Editing a minibinder against a DUF1857 domain-containing protein

The target is a DUF1857 domain-containing protein from Pseudomonadota.

Target sequence: MNFEHLVVVNDPANPLASPLTREEVWFGLLCRVLDSRPFLPGLEACRILERTETEFRRELDFGSVVIRDQVTVQPMDWVRFESERTETHAGGTLTIAIEEPAPETMVLRFEYRTTLSEHTSGDDVAYAEFVKSAYHASDLDTLRVIRMIAESSRLH

Starting binder sequence: NPPDDPGIREALRMIDKLSAAIDSSPEDLKRLLRELLDTLKRNFKDVDIYHLMMIFYAIADNPKYFPTPEAREKMKEVVKEFFDGVDDPEFLSN

The predicted pose of the binder on its target:
């Protein structure tokens, strides 16, 4: 099951939220790479097992559930999380990319590639929309955390 | 055109039941989360535990179902306790 979601970061027609710089958004994404605890509900520890400048092997400890992933980053551009398949986790890929489609406009593209079964017990379209709405909520929360990090940094 | 899937309608009814029961004990709320899990298992193959965590936390943090910050924090704690009870790859079979 593959899908994407665009989250608006900066919209010059909407003055409700202060604009973020590309640097601020990148720093927030890097914070998610280095420590996902503020971003992932229930996460107790985010351990970096191995790293280079652009690659990270991580362990995500939710307590009784532990997930491992490989992260690749392209600085100022995108991050990619590739979770390992286990007996209880099918694995998959999340790519988060910063896009500036127009002046003073910025969006985050969340792209999901999953290996979950495409079969459902009913209307596959209805199930897919139910699951996507849960991921949509998580993506909005990621931007919320990025904004909180940026606001905290600005107070220095 | 609303989704006309019996499994989705049943899951949405269980979420409404959970919302209405917010003042119940954590044990009662976990029983309702178990009923929601069983509903999802009946309707979907190869239920992934990471997917379930994403879904349950998204519900718990949704102001549509839990309008106050206090209710959302309580539900997130209950969801965490529910998943802390998972210590077996066969979690979904119980």
């Amino acid at each position: 099951m593959n899908f994407e979601h665009l989250v608006v970061v900066n919209d010059p027609a909407n003055p409700l939220a202060s604009p973020l710089t590309r640097e601020e958004v990148w720093f927030g994404l890097l914070c998610r790479v280095l420590d996902s605890r503020p971003f992932l509900p229930g996460l107790e520890a985010c351990r970096i097992l191995e790293r280079t400048e652009t690659e990270f092997r991580r362990e995500l400890d939710f307590g009784s559930v532990v997930i491992r992933d490989q992260v690749t980053v392209q600085p100022m551009d995108w991050v990619r999380f590739e979770s390992e398949r286990t007996e209880t986790h099918a694995g998959g890929t999340l790519t988060i990319a910063i896009e500036e489609p127009a002046p003073e406009t910025m969006v985050l593209r969340f792209e999901y590639r999953t290996t979950l079964s495409e079969h459902t017990s009913g209307d596959d379209v209805a199930y897919a929309e139910f699951v996507k709405s849960a991921y949509h909520a998580s993506d909005l929360d990621t931007l919320r955390v990025i904004r909180m990090i940026a606001e905290s940094s600005r107070l220095h | 055109n609303p989704p006309d899937d019996p499994g989705i309608r049943e899951a949405l009814r269980m979420i409404d039941k959970l919302s209405a029961a917010i003042d119940s004990s954590p044990e009662d709320l976990k029983r309702l989360l178990r009923e929601l899990l069983d509903t999802l298992k009946r309707n979907f193959k190869d239920v992934d535990i990471y997917h379930l965590m994403m879904i349950f936390y998204a519900i718990a943090d949704n102001p549509k179902y839990f309008p106050t910050p206090e209710a959302r924090e309580k539900m997130k704690e209950v969801v965490k306790e529910f998943f802390d009870g998972v210590d077996d790859p066969e979690f979904l079979s119980n």

All structures and binding outcomes described here are computed predictions, and none has been measured in an experiment.

Trial 1 makes four edits to the starting binder, which serves as the first baseline: I15M, M54T, K80F and V86R. Predicted affinity falls sharply. In the baseline, binder I15 rests against target F130, binder M54 against target Y135, and binder K80 forms a salt bridge with target E44. The variant cannot be placed reliably on the target, so its contacts are unknown and no single edit can be blamed.

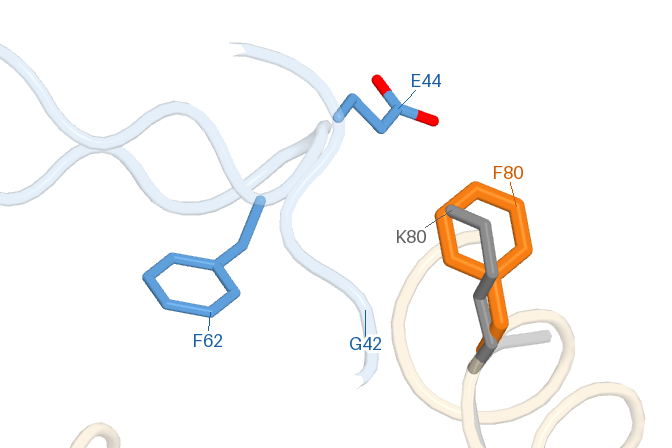
K80F beside target G42, E44 and F62, with the old side chain gray, the new one orange and the target's residues blue. Only one of the repeated predictions is pictured each time, with dashes for its possible hydrogen bonds; the description keeps to bonds found in a majority of the models.

Trial 2 tries F83H alone, and predicted affinity drops steeply, again with no dependable model of the complex. Binder F83, in helix 4, has a backbone hydrogen bond to target S64. Histidine has the same backbone, so that contact does not explain the loss.

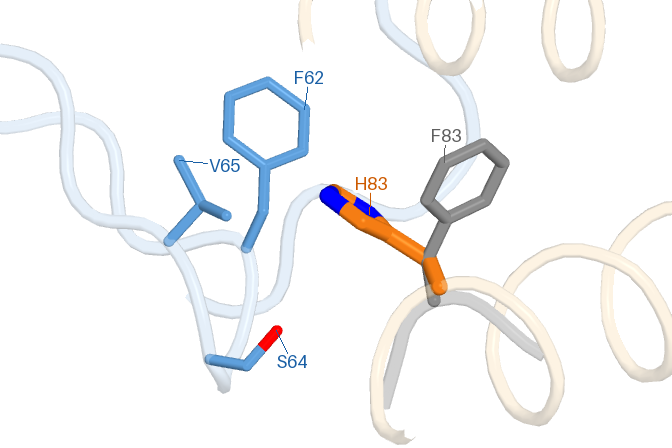
F83H with target F62, S64 and V65.

Trial 3 makes D5T, and predicted affinity rises. The aspartate, in the binder's opening loop, lies against target D123 and A126, whereas threonine meets target G122 and D123 and hydrogen-bonds to the latter. Replacing a negative charge beside an acidic residue with a hydroxyl donor probably accounts for the gain. The backbone of binder G7 also gains a bond to target D123. D5T joins the baseline.

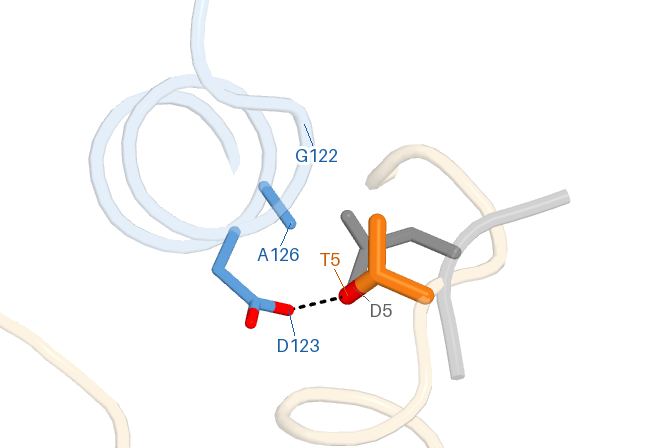
D5T with target G122, D123 and A126.

Trial 4 pairs I55L with F83G, giving a large fall in predicted affinity. Binder I55, in helix 3, sits against the rings of target Y127 and F130, while binder F83 now only grazes target S64. Leucine branches differently from isoleucine and glycine tends to loosen helices, but without a trustworthy structure either explanation is a guess.

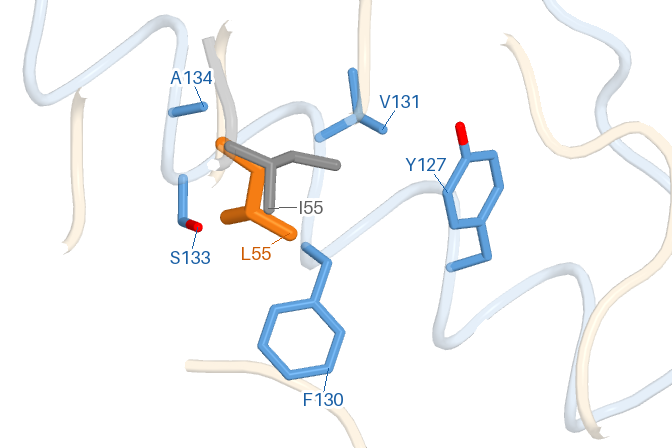
I55L with target Y127, F130, V131, S133 and A134.

In trial 5, T5K lowers predicted affinity. Lysine might seem suited to this acidic stretch of the target, yet it gives up the hydrogen bond to D123 and only brushes D124 and A126. The binder shifts, and its P2 and P3 lose contacts. A short, well-placed donor appears to be worth more here than an opposite charge on a long, flexible chain.

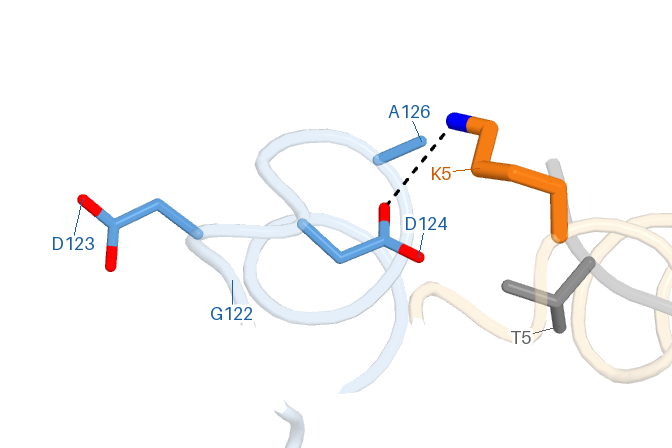
T5K with target G122, D123, D124 and A126.

Trial 6 tests K80R, and predicted affinity is essentially unchanged. The lysine in binder helix 4 forms a salt bridge with target E44, which arginine hardly reaches. This suggests that the bridge contributes little, as is common for ion pairs exposed to water. The baseline keeps K80.

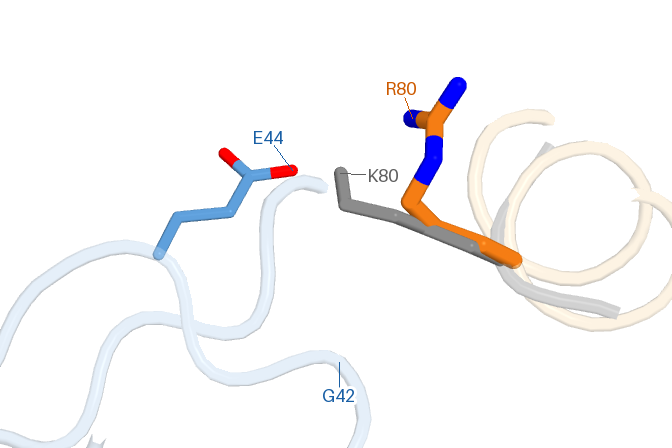
K80R with target G42 and E44.

Trial 7 combines P2N, T5S, D46N and K80R. Predicted affinity falls. Binder S5 preserves the hydrogen bond to target D123, but binder N2 keeps only target A126 among the proline's partners, losing E129 and F130. Binder P3 also loses its contacts, and binder N46 lacks the aspartate's bond to the backbone of target S117. A looser opening loop is plausible, though the effects cannot be separated.

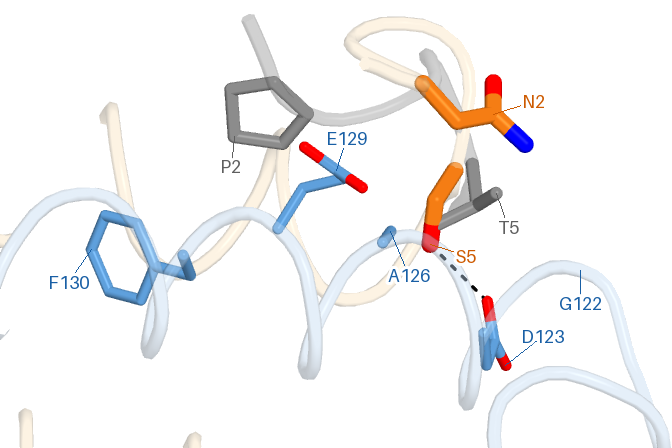
T5S and P2N with target G122, D123, A126, E129 and F130.

Trial 8 introduces L40F and D88V, and predicted affinity goes up. In binder helix 2, leucine scarcely reaches target F130, while the larger phenylalanine lies against both Y127 and F130. In binder helix 5, valine meets target S64 where aspartate has no lasting partner. Better coverage of the target's aromatic rings is a reasonable explanation, but either edit could be responsible. Both enter the baseline.

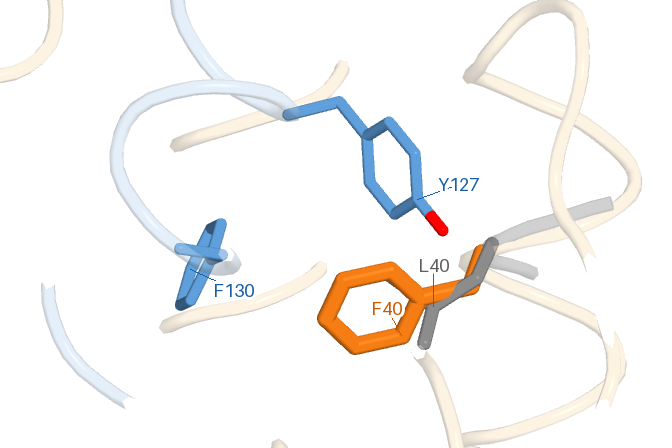
L40F with target Y127 and F130.

With H51F in trial 9, predicted affinity declines. The histidine in binder helix 3 fits among target L116, V131 and Y135 and hydrogen-bonds to Y135. Phenylalanine keeps these neighbors and adds target H89 and Y127, but cannot form the bond. The wider contact apparently fails to repay the loss of a specific polar interaction.

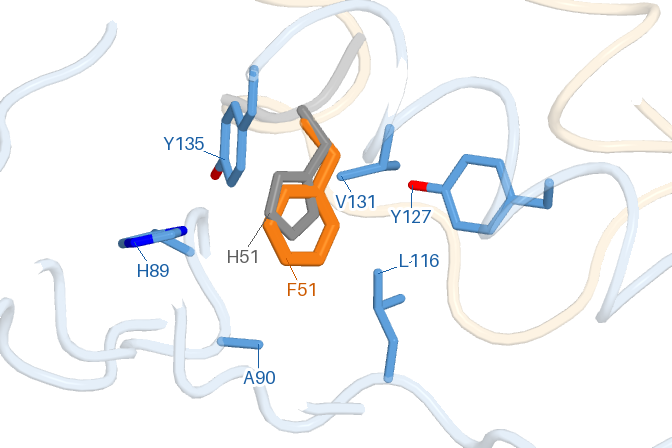
H51F with target H89, A90, L116, Y127, V131 and Y135.

Trial 10 makes I55W, and predicted affinity falls far below the baseline. Isoleucine nestles against target Y127, F130 and V131; tryptophan instead meets target F130 and A134 and hydrogen-bonds to S133. Binder I15 loses target F130, and binder A58 loses target A134. The bulky ring probably disturbs the surrounding fit by more than a new bond can offset.

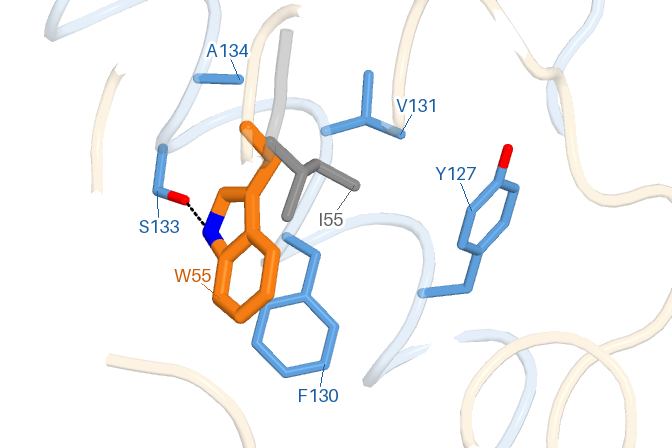
I55W with target Y127, F130, V131, S133 and A134.

Trial 11 brings together P3D, Y50S, Y57S and L92K. The result is a steep drop in predicted affinity. Binder Y50 lies against target F62, I67 and H89, a surface that serine hardly reaches. Binder S57 keeps target P41 but loses G42, and binder D3 has no stable partner. Binder K92 gains a salt bridge with target E87, which seems too little to compensate for the combined loss of packing.

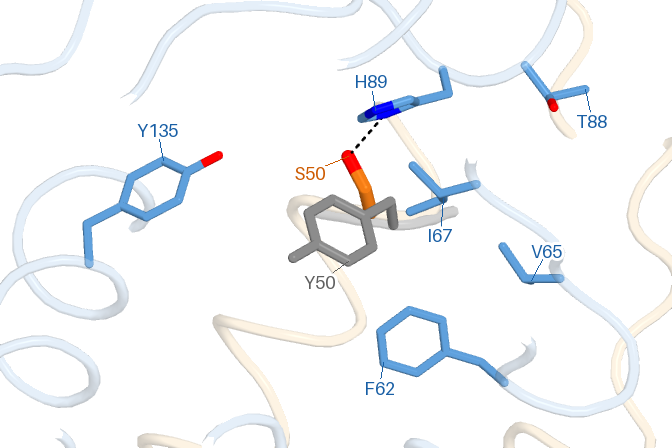
Y50S with target F62, V65, I67, T88, H89 and Y135.

Trial 12 applies D48N, I49E, I55L and Y57R, and predicted affinity falls heavily. In the baseline, binder D48 hydrogen-bonds to the backbone of target A90, and binder I49 contacts target V65 and T88. No reliable arrangement emerges for the variant. A charge beside the nonpolar V65 could be costly, and I55L has now appeared in two large losses, but neither is tested alone.

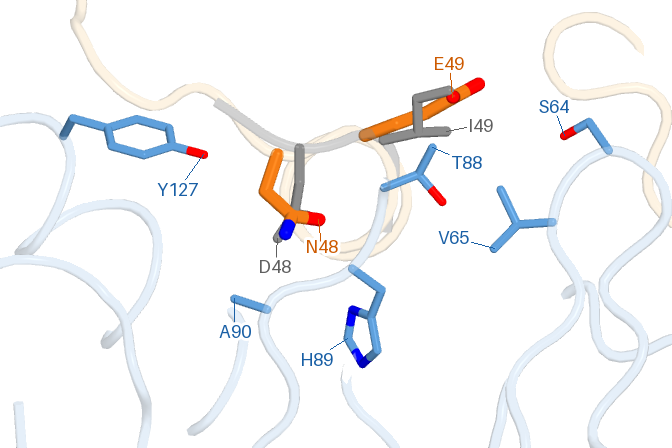
D48N and I49E with target S64, V65, T88, H89, A90 and Y127.

In trial 13, D84N leaves predicted affinity about level. The aspartate in binder helix 4 sits near the like charge of target E44. Asparagine hydrogen-bonds to that residue and, through its backbone, to target S64. However, binder K80 loses its salt bridge with target E44, so small effects may cancel. The baseline stays as it is.

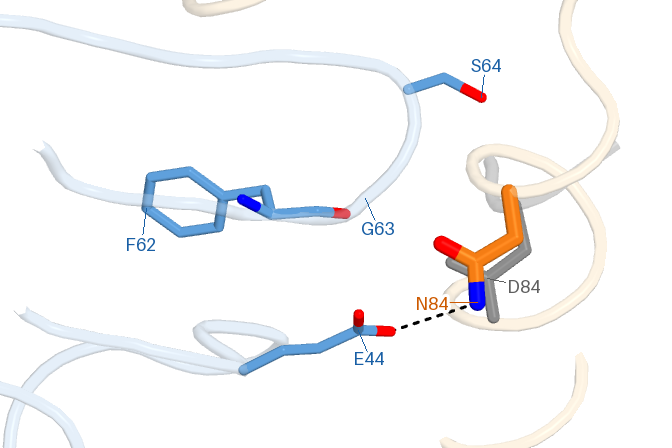
D84N with target E44, F62, G63 and S64.

Trial 14 makes N1G, L12M, Y50W and I55F, and predicted affinity drops sharply. Binder W50 keeps the tyrosine's packing partners but loses its backbone bond to target T88. Binder F55 trades target Y127 and V131 for A134, and binder I15 loses target F130. The resemblance to I55W points to excess bulk at position 55, although the other edits may contribute.

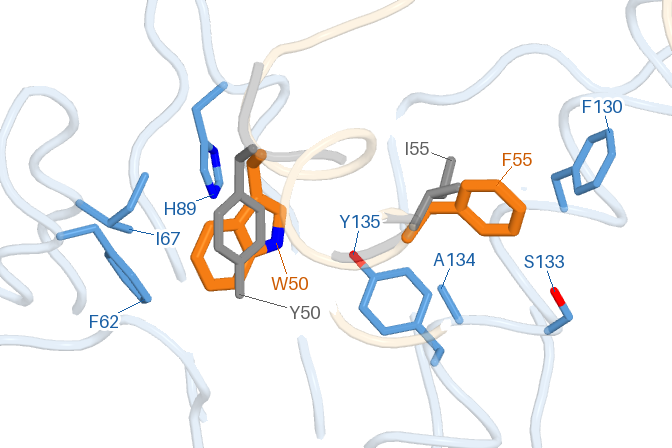
Y50W and I55F with target F62, I67, H89, F130, S133, A134 and Y135.

Trial 15 tries P3L, and predicted affinity holds steady. Proline touches target G122, V125 and A126, while leucine touches target V125 and E129. This binder loop position seems to exchange one modest patch for another, and the edit is not carried forward.

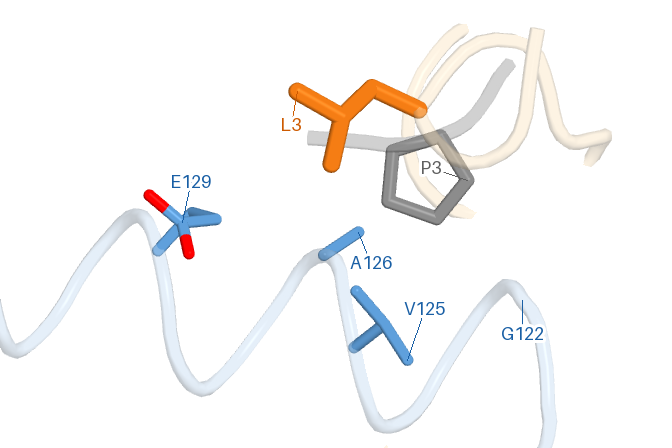
P3L with target G122, V125, A126 and E129.

Trial 16 combines I8G, D46G, I49L and D84N. Predicted affinity rises. Binder G8 gives up the isoleucine's packing against target A126 and F130, while binder P2 and L12 gain contact with F130. Binder L49 preserves the contacts with target V65 and T88, and binder G46 remains peripheral. Binder N84 removes a like charge near target E44, though that edit alone made little difference. The glycines may let the binder settle differently, but the contacts single out no cause. All four edits pass into the baseline.

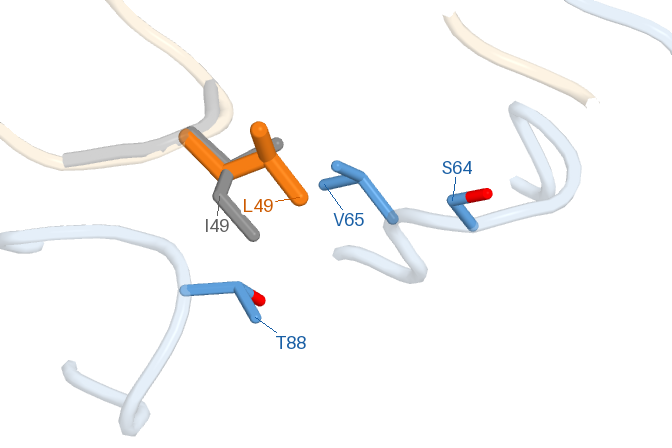
I49L with target S64, V65 and T88.

Trial 17 pairs K45R with F83V, with no appreciable change in predicted affinity. Binder K45, in a loop, already touches target D124, and arginine adds a salt bridge and a backbone hydrogen bond there. Binder V83 retains the backbone bond to target S64, while binder V88 loses contact with that residue. Added polar contacts need not bring a net gain, and neither edit is kept.

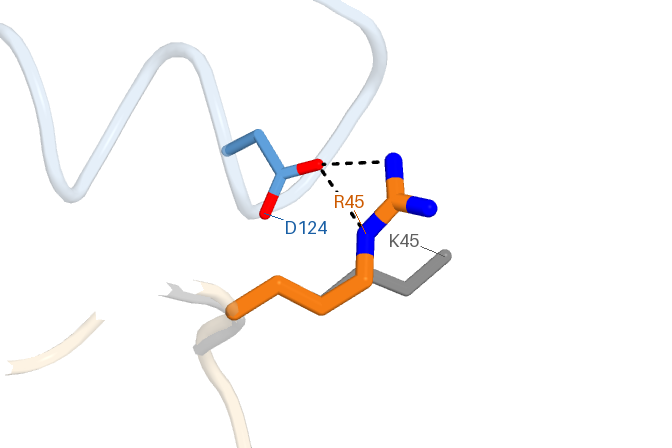
K45R with target D124.

Trial 18 tests Y50H and F83Q, and predicted affinity stays about the same, so the baseline stands. Binder H50 retains target F62, V65, I67 and H89 and the backbone bond to T88, suggesting that a smaller ring can serve. Binder Q83 keeps its backbone bond to target S64. With valine and glutamine both tolerated in this background, the loss from F83H in the starting binder remains unexplained.

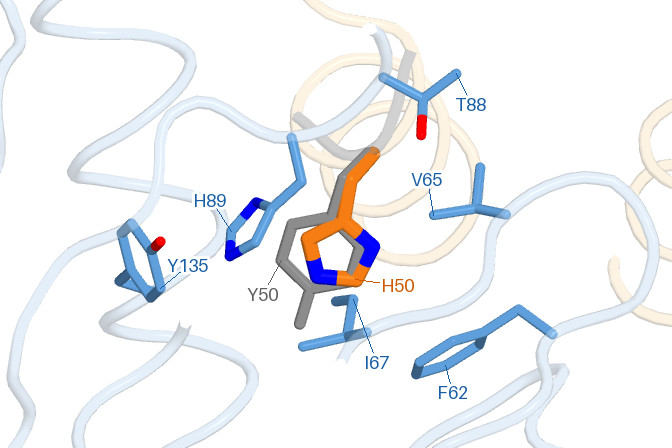
Y50H with target F62, V65, I67, T88, H89 and Y135.

The best design overall comes from trial 16. It carries D5T, I8G, L40F, D46G, I49L, D84N and D88V, and its predicted affinity is far above that of the start, with a confidently modelled interface.

Final binder sequence: NPPDTPGGREALRMIDKLSAAIDSSPEDLKRLLRELLDTFKRNFKGVDLYHLMMIFYAIADNPKYFPTPEAREKMKEVVKEFFNGVDVPEFLSN

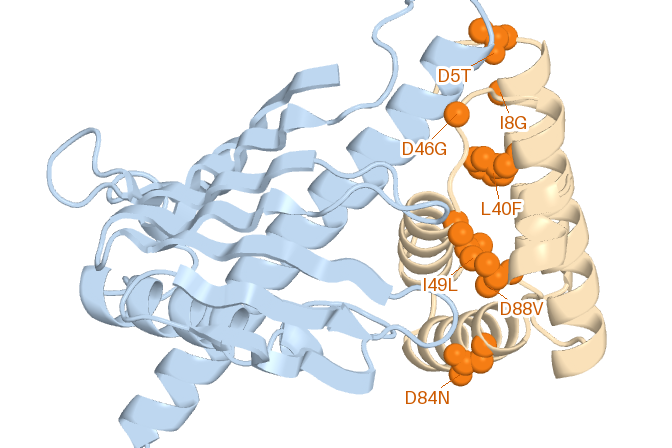
The whole final complex, with the target pale blue, the binder pale orange and the side chains that differ from the start as orange spheres.

For this target, the predictions favor broad nonpolar coverage of Y127 and F130. Binder F40, F44 and I55 reach both rings, and binder P2, A11, L12 and I15 surround F130. Binder helix 3 carries much of the interface: an aliphatic side chain at 49 suits target V65 and T88, tyrosine or histidine at 50 suits target F62, I67 and H89, and histidine at 51 supplies a hydrogen bond to target Y135. Isoleucine is the safest choice at binder position 55, since every variant replacing it has much lower predicted affinity.

At the edges, the predictions favor a short, neutral donor such as threonine at binder position 5, facing target D123, and an opening loop that stays against the target. They argue against aspartate or lysine at 5, phenylalanine at 51, bulky rings at 55 and histidine at 83. On the weaker evidence of combined edits, they also discourage a charge at 49 and serine at 50 and 57. Extra salt bridges show no clear predicted benefit, so close nonpolar fit and well-placed hydrogen bonds come first.